User: My antibody Fv covers a surface of strands, loops and flanking helices on a chromosome segregation ATPase from Nostocales.

Target: MQTPESEKTQPQITQSVNGNWYLVSVRAKKRDFFLKYLKLAITQNKLQDLIVAIEIPQASVYEDFVLLNLSNFKAARSELQKIENFQSIERQPLNPEQVSRMLGMV

Starting Fv: VH: QVQLQESGPGLVKPSETLSLTCTVSGFSKKLQFLHWVRQAPGKGLEWLGVILSDGFYRYNTPFTSRLTISVDTSKNQFSLKLSSVTAADTAVYYCARSKPGLPFHWGQGTLVTVSS VL: EIVLTQSPDFQSVTPKEKVTITCRASQSVDKHLHWYQQKPDQSPKLLIKHASTLESGIPSRFSGSGSGTDFTLTINSLEAEDAATYYCQQADSFPRTFGQGTKLEIK

Computed backbone of the complex, before any changes:
């Protein structure tokens, strides 16, 4: 049995200094499938320099959201629109304090 | 069906703080963006700001020094406070909800008049 | 801030005629452009989402088109109940912004 995680290349969180964090909405109850397809797309299309990091807020209130560190918003949105279960992305980035709060780190 | 209802005083004196509450019936465990928008009599729609739980908020630039938006999930409410009001703040105030990039679902609106 | 400019500001129209309202954005909003109808003393009502998708329950005489910076709302065979003010709204970035409105009257 292959899990989605066994086929993925994870962008390093500590390598996000050049990118900004963005709020991504996914289709209801499809976050795990979205993440599977996203990670496959990053590997297959070599998007590691564009989609630099993935963070997943664990609180249930954020269950349909993902945080992405992107080096280029316009290029990344174009690629994200091709990913199954992607819904939308807010153009304005989150600041680091908001990212920390959503991830339960403060 | 989710409904939004504004409440609060309809009359506020100049220099005081305008305070409104929006009650969201059928409130989901899933957060959505919760917005405040206003419309001065005979004028267009002006977006004031948004909140999503404790983790994300934005205020429209002219209001950053006077505006506070907060949410109370235990009461299924979110609120607007606008300090130091003048007659220019007389408007119908709407609360609304949305998902990112998606349209607003609007409350009924409440008129607030700023007058001596 | 993304400025949305509607045209015309006002139009008086005979029933059953076609009406076209335009909305021009100061920079691209992709398809994150929505249309609302507002009648006196009412909250705005969603008509069209994502530039061209008709909201459930809205009559098929309403349609929308466009992407990027230029958008159009069309009302085919205008009815008396369509007298209202129409607003475009972008949801591509914060602050969310609205067009100045187009008021339609029925002759």
């Amino acid at each position: 049995m292959q899990t989605p995680e066994s086929e993925k290349t994870q962008p390093q969180i500590t390598q996000s200094v050049n990118g900004n964090w963005y709020l991504v909405s996914v289709r209801a109850k499809k976050r795990d499938f979205f993440l599977k397809y996203l990670k496959l797309a990053i590997t297959q299309n070599k998007l590691q320099d564009l989609i630099v990091a993935i963070e997943i807020p664990q609180a249930s209130v954020y269950e349909d959201f993902v945080l992405l560190n992107l080096s280029n918003f316009k290029a990344a949105r174009s690629e994200l629109q091709k990913i199954e279960n992607f819904q939308s992305i807010e153009r304005q980035p989150l600041n680091p304090e908001q990212v920390s709060r959503m991830l339960g780190m403060v | 069906q989710v409904q939004l209802q504004e409440s609060g005083p309809g009359l506020v004196k100049p220099s005081e703080t305008l305070s409104l509450t929006c009650t969201v019936s059928g409130f989901s465990k899933k957060l959505q963006f919760l917005h405040w928008v206003r419309q001065a009599p005979g004028k267009g729609l002006e977006w004031l700001g948004v909140i999503l739980s404790d983790g994300f908020y934005r205020y429209n630039t002219p209001f950053t020094s006077r505006l506070t938006i907060s949410v109370d999930t235990s009461k299924n409410q979110f609120s607007l406070k606008l300090s130091s009001v003048t007659a220019a703040d007389t408007a119908v105030y709407y609360c609304a909800r949305s998902k990112p990039g998606l349209p607003f679902h609007w409350g009924q609106g409440t008129l607030v008049t700023v007058s001596s | 801030e993304i400025v949305l400019t509607q045209s015309p500001d006002f139009q008086s129209v005979t029933p059953k005629e076609k009406v076209t309202i335009t909305c021009r954005a100061s920079q691209s909003v992709d398809k994150h452009l929505h249309w609302y109808q507002q009648k006196p003393d009412q909250s705005p009502k969603l008509l069209i989402k994502h530039a061209s998708t008709l909201e459930s329950g809205i009559p098929s005489r309403f349609s929308g088109s466009g992407s990027g910076t230029d958008f159009t709302l069309t009302i085919n065979s205008l009815e008396a109940e369509d007298a209202a003010t129409y607003y475009c709204q972008q949801a591509d970035s914060f602050p969310r912004t609205f067009g100045q409105g187009t008021k339609l009257e029925i002759k």

Reply: That surface mixes hydrophobic side chains with both acidic and basic ones. All structures and binding effects here are computed, not measured. Numbering runs sequentially along each chain; binder residues carry VH or VL, and the others are the target's.

User: VH Lys99 grazes Gln87, and the VH Gly101 backbone hydrogen-bonds to Glu90. Do VH K99Y and G101Y, in CDR-H3, improve affinity?

Reply: No, predicted affinity drops sharply. No reliable pose emerges, though two bulky rings may crowd this loop.

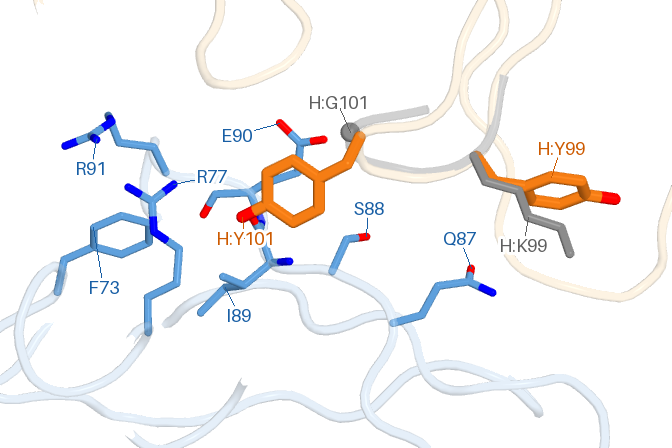
VH K99Y and G101Y overlaid on the earlier pose, with old side chains gray, new ones orange, and target residues including Gln87 and Glu90 blue. Dashes in these pictures mark polar contacts in a single prediction; a bond that most other predictions lack is treated as absent in the text.

User: VH Pro100 rests against Ser25, Phe65 and Glu90, its backbone bonding to Ser88. Evaluate VH P100G with G101K.

Reply: The pair probably underperforms the start. Its placement is uncertain, and neither mutation can be blamed separately.

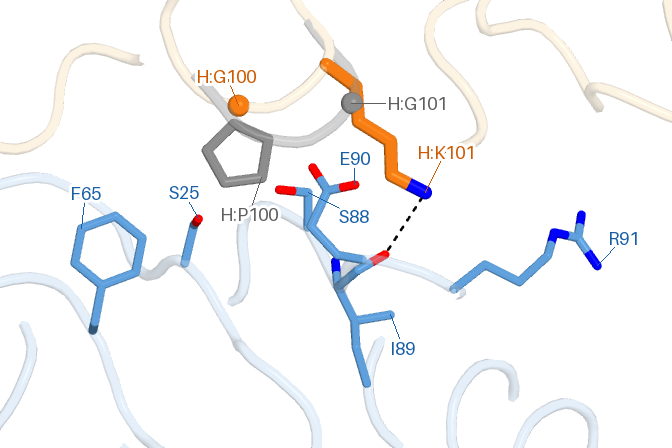
VH P100G and G101K near target Ser25, Phe65 and Glu90.

User: I only have budget for improvements. Does VH G101P qualify, given glycine's backbone bond to Glu90?

Reply: It qualifies; predicted binding goes up, making this the current lead. Proline gives up that bond but packs against Gln87 and Ser88. Its ring may stiffen the loop in a useful shape.

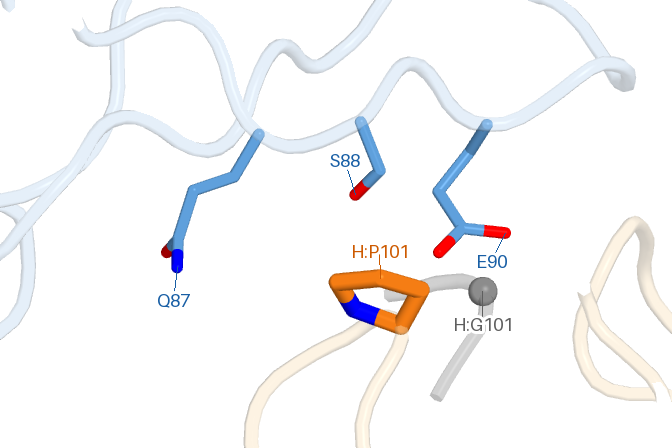
VH G101P beside target Gln87, Ser88 and Glu90.

User: In CDR-L3, VL Asp92 forms salt bridges with Arg77 and Arg91, and VL Arg96 with Glu90. Tighter or looser after VL D92V plus R96E?

Reply: Much looser, by prediction, with no dependable pose. Removing one charge and reversing the other probably spoils the electrostatic match.

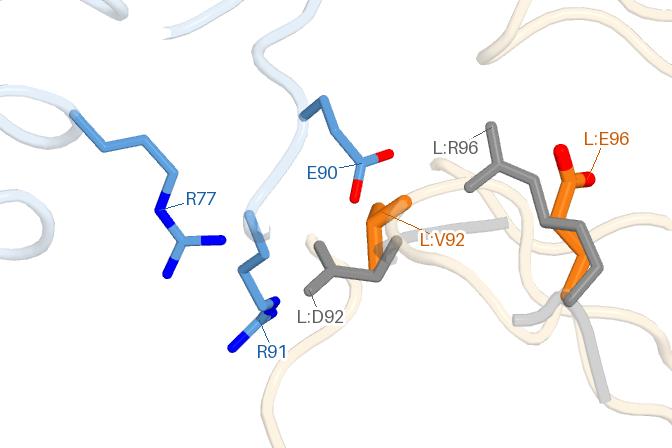
VL D92V and R96E with target Arg77, Glu90 and Arg91.

User: The VH Pro100 backbone now bonds to Ser25, while VL Asp92 bridges both arginines. Does VH P100A with VL D92N compromise binding?

Reply: Yes, the predicted loss is large, and the pose is unresolved. Asparagine lacks the charge and alanine the rigid ring; either could matter.

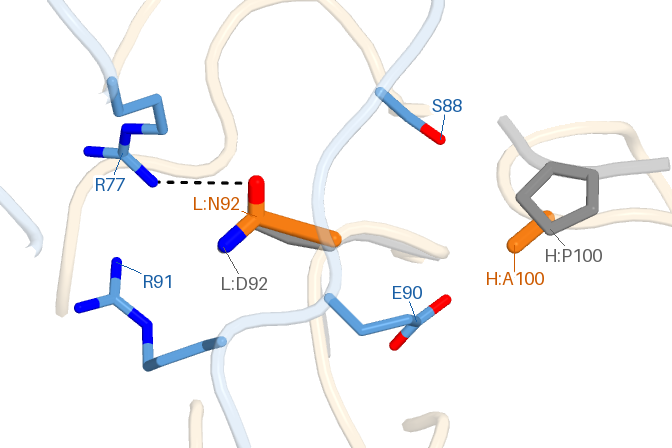
VH P100A and VL D92N with target Arg77, Ser88 and Arg91.

User: In the current lead, VH Lys99 hydrogen-bonds to Ser25, Gln87 and the Val26 backbone, and touches Asp64. Does VH K99R improve affinity?

Reply: No, computed affinity is steady. Arginine keeps the Val26 bond, touches Ala28 and forms a salt bridge with Asp64, perhaps offsetting the lost hydrogen bonds.

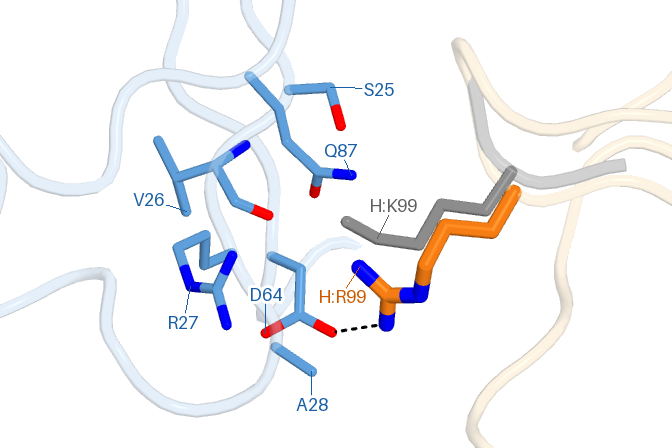
VH K99R among target Val26, Ala28 and Asp64.

User: VH Tyr57, in CDR-H2, only brushes Gln98. How does VH Y57T compare?

Reply: It probably outperforms the current lead, and is carried forward. Threonine makes no lasting target contact, but VH Leu31 gains a backbone bond with Val61 and packing against Tyr62 and Phe65, while some other packing goes. The benefit looks indirect.

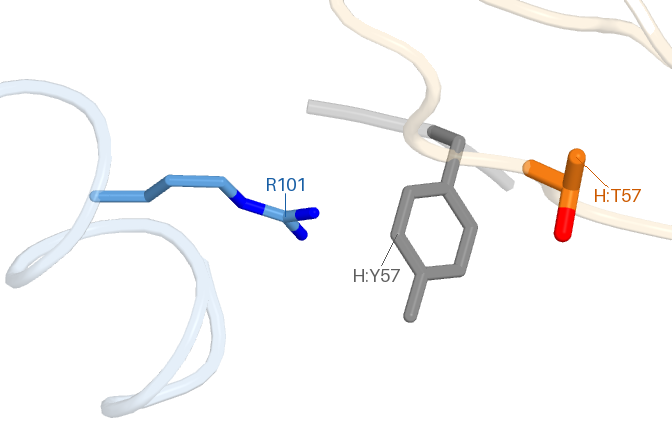
VH Y57T with target Arg101.

User: VH Lys30, in CDR-H1, pairs with Glu63 and Asp64. Does VH K30R earn a place in my budget?

Reply: It doesn't; predicted binding is flat. Arginine keeps both salt bridges, suggesting that either positive side chain suits this acidic loop.

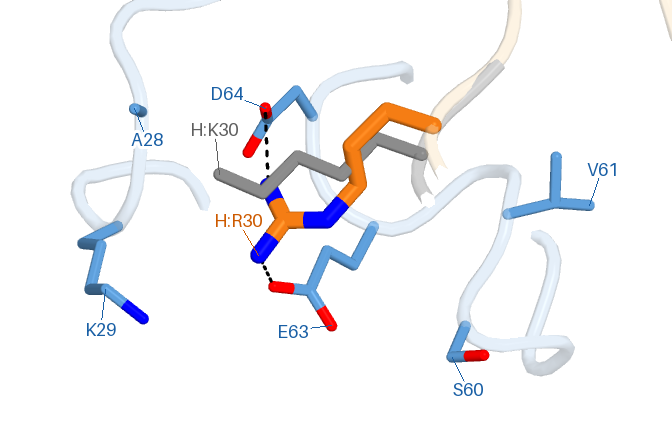
VH K30R beside target Glu63 and Asp64.

User: VL Phe94 lies against Glu90, its backbone bonding to Gln92. Tighter or looser after VL F94W?

Reply: Neither, really, as modelled. Tryptophan keeps both contacts and adds a hydrogen bond to Glu90, but VH Pro100 loses its bond to Ser88, possibly cancelling any gain.

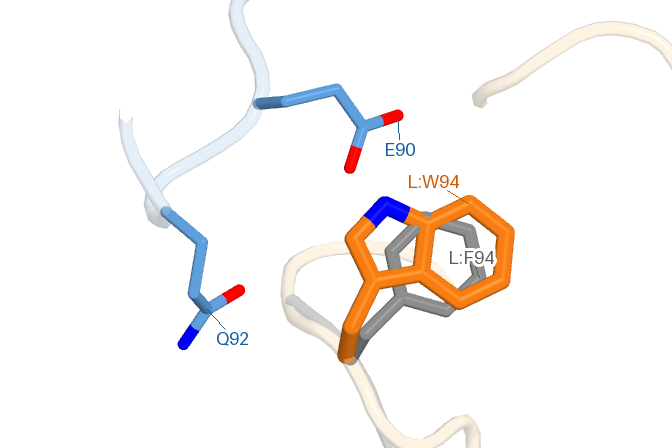
VL F94W beside target Glu90 and Gln92.

User: VH Leu31 nestles against Val61, Tyr62 and Phe65. Does VH L31I compromise binding?

Reply: Yes, it is predicted to. Isoleucine retains the aromatic contacts and the backbone bond with Val61, but no longer packs against that valine. Branching nearer the backbone may fit this hydrophobic patch less well.

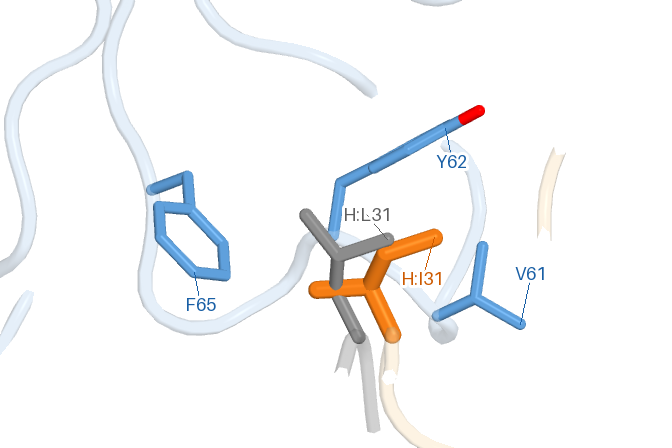
VH L31I with target Val61, Tyr62 and Phe65.

User: VL D92E lengthens the acid that bridges Arg77 and Arg91. Does affinity improve?

Reply: No, expected affinity is steady. Glutamate keeps both salt bridges, so charge seems more important here than length.

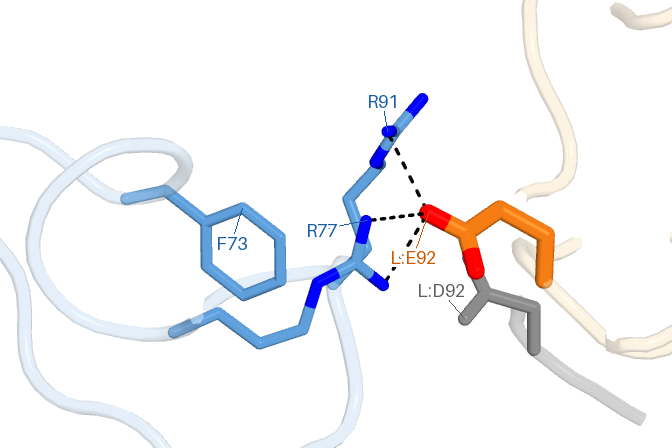
VL D92E with target Phe73, Arg77 and Arg91.

User: Evaluate VH L31I with VL F94H, changing the leucine on the Val61 patch and the phenylalanine against Glu90.

Reply: It probably underperforms the current lead. Histidine hydrogen-bonds to Glu90, while isoleucine again loses Val61 packing. VH L31I was unfavorable alone, so it could account for the decline.

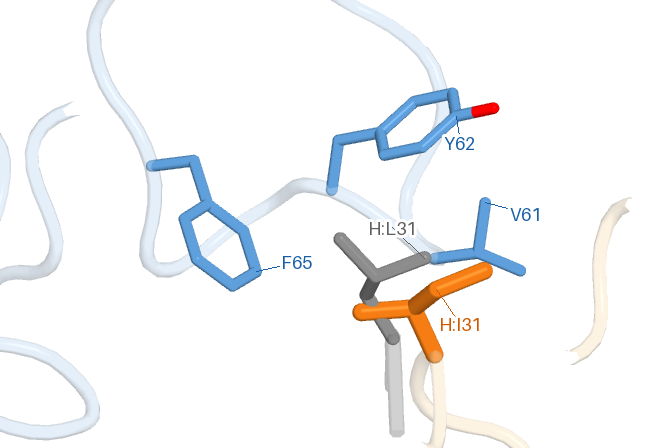
VH L31I near target Val61, Tyr62 and Phe65.

User: VH Arg58 skims Gln92 and Pro93, and VL Asp92 pairs with the target arginines. Does VH R58H with VL D92Y qualify for my budget?

Reply: It doesn't; predicted binding goes down. Histidine just reaches Gln92, and tyrosine leans on Arg91 without either salt bridge. Lost charge is a plausible cause, though this trial doesn't isolate it.

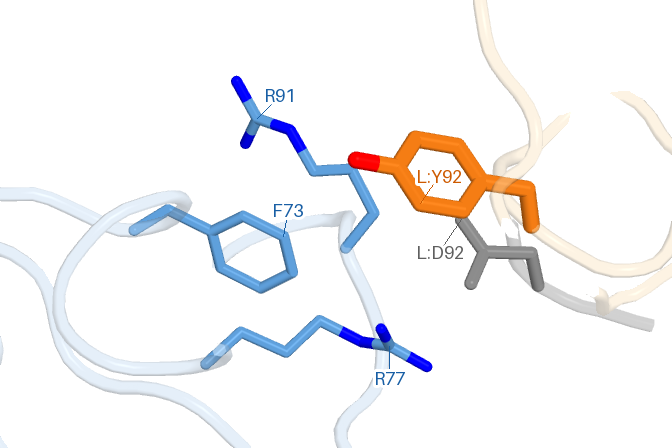
VL D92Y with target Phe73, Arg77 and Arg91.

User: VH Ser53 has marginal contact with Val61. Tighter or looser after VH S53Y plus VL D92E, at the arginine pair?

Reply: Much looser in the prediction. Tyrosine finds no stable contact, and glutamate bridges only Arg77. Since VL D92E alone was neutral, suspicion falls on the bulky tyrosine or the combination.

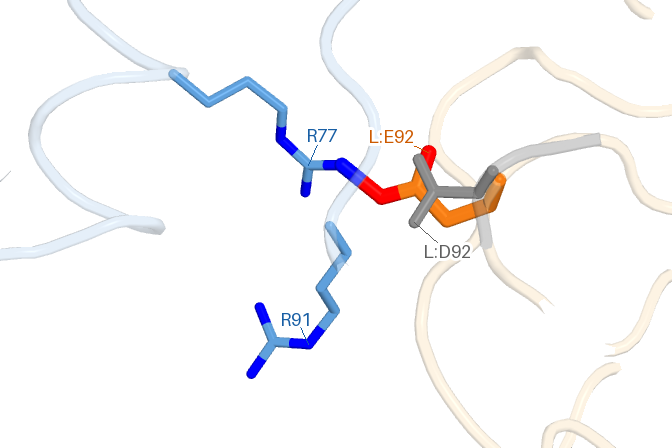
VL D92E beside target Arg77 and Arg91.

User: VH Pro100 touches Glu90 and bonds through its backbone to Ser25 and Ser88; VL Asp30, in CDR-L1, hydrogen-bonds to Gln81. Does VH P100G with VL D30Y compromise binding?

Reply: No, it is predicted to match the current lead. Glycine hardly contacts the target, while tyrosine keeps the Gln81 bond and packs against Arg77 and Gln81. A loss and a gain may cancel.

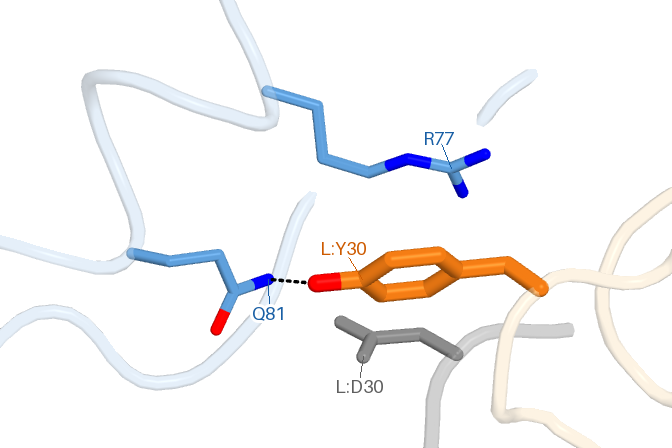
VL D30Y beside target Arg77 and Gln81.

User: VH Arg58 skims Gln92 and Pro93, and VL His32 grazes Gln87 and Ser88. Does VH R58I with VL H32L improve affinity?

Reply: Yes, predicted affinity improves greatly, and both mutations join the current lead. Isoleucine only brushes Gln92, and leucine Arg77. The contacts don't explain the gain or show which mutation supplies it.

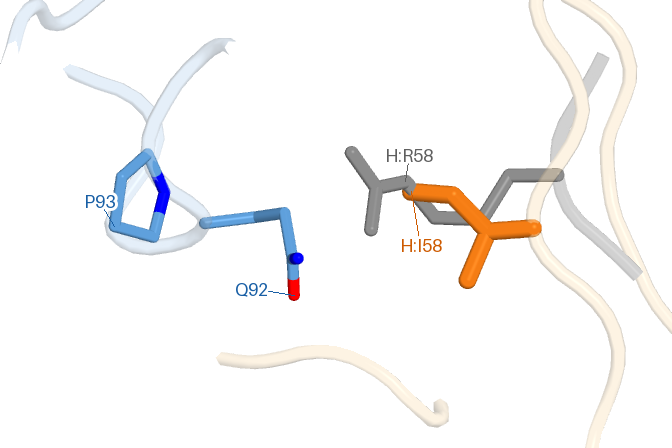
VH R58I near target Gln92 and Pro93.

User: VH Asp54 touches and hydrogen-bonds to Tyr62; VL Ala91 has no persistent target contact. Evaluate VH D54V with VL A91S.

Reply: The pair probably outperforms the current lead, and both are kept. Valine packs against Val61 and Tyr62, its backbone bonding to Arg101, and VH Phe56 gains contact with Arg101 and Met102. Serine finds no steady partner. Better hydrophobic packing may be responsible, but neither mutation is tested alone.

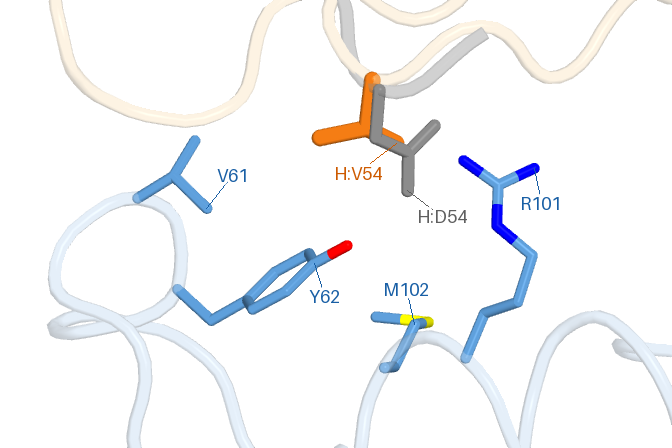
VH D54V among target Val61, Tyr62, Arg101 and Met102.

User: VH Pro101 sits against Gln87. Does VH P101T qualify as an improvement?

Reply: It doesn't; computed binding goes down, although threonine packs against and hydrogen-bonds to Ser88 and Glu90. Proline's constraint on the loop may be worth more than those contacts.

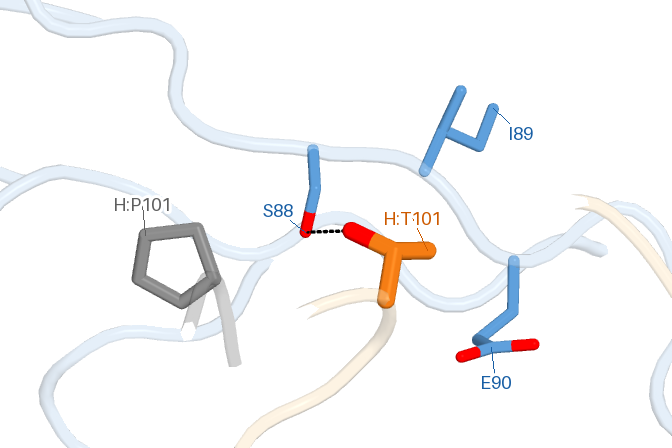
VH P101T near target Ser88 and Glu90, with the earlier binder overlaid on the new pose.

User: Which design ranks highest overall?

Reply: The one carrying VH D54V, Y57T, R58I and G101P with VL H32L and A91S, which is predicted to bind far better than the start.

Its sequence: VH: QVQLQESGPGLVKPSETLSLTCTVSGFSKKLQFLHWVRQAPGKGLEWLGVILSVGFTIYNTPFTSRLTISVDTSKNQFSLKLSSVTAADTAVYYCARSKPPLPFHWGQGTLVTVSS VL: EIVLTQSPDFQSVTPKEKVTITCRASQSVDKLLHWYQQKPDQSPKLLIKHASTLESGIPSRFSGSGSGTDFTLTINSLEAEDAATYYCQQSDSFPRTFGQGTKLEIK

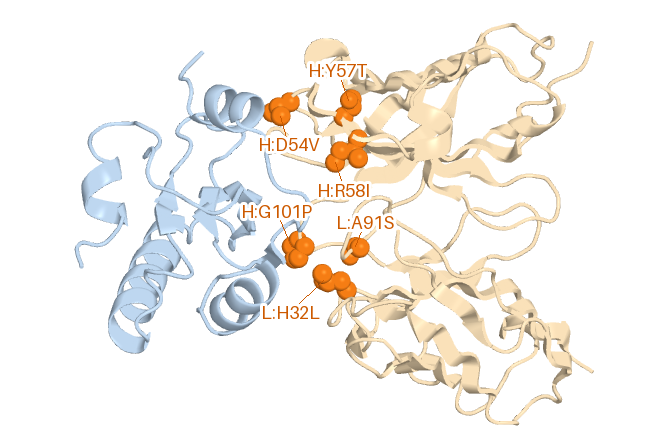
The whole final complex, with the target pale blue, the binder pale orange and side chains that differ from the start as orange spheres.

User: What does this target want from a binder?

Reply: The predictions favor matched charges: lysine or arginine at VH 30 for Glu63 and Asp64, an acid at VL 92 for Arg77 and Arg91, and VL Arg96 for Glu90. VL Asp30 adds a hydrogen bond to Gln81.

They also favor hydrophobic packing, with VH Leu31 and VH Val54 around Tyr62, VH Phe56 against the helix bearing Arg101 and Met102, and phenylalanine or tryptophan at VL 94 over Glu90. Proline is preferred at VH 101. VH Thr57 and the pairing of VH Ile58 with VL Leu32 help despite little direct contact.

They argue against isoleucine at VH 31 and threonine at VH 101. On the weaker evidence of paired mutations, they also discourage removing or reversing the CDR-L3 charges, and placing tyrosine at VH 53 or at VH 99 and 101 together.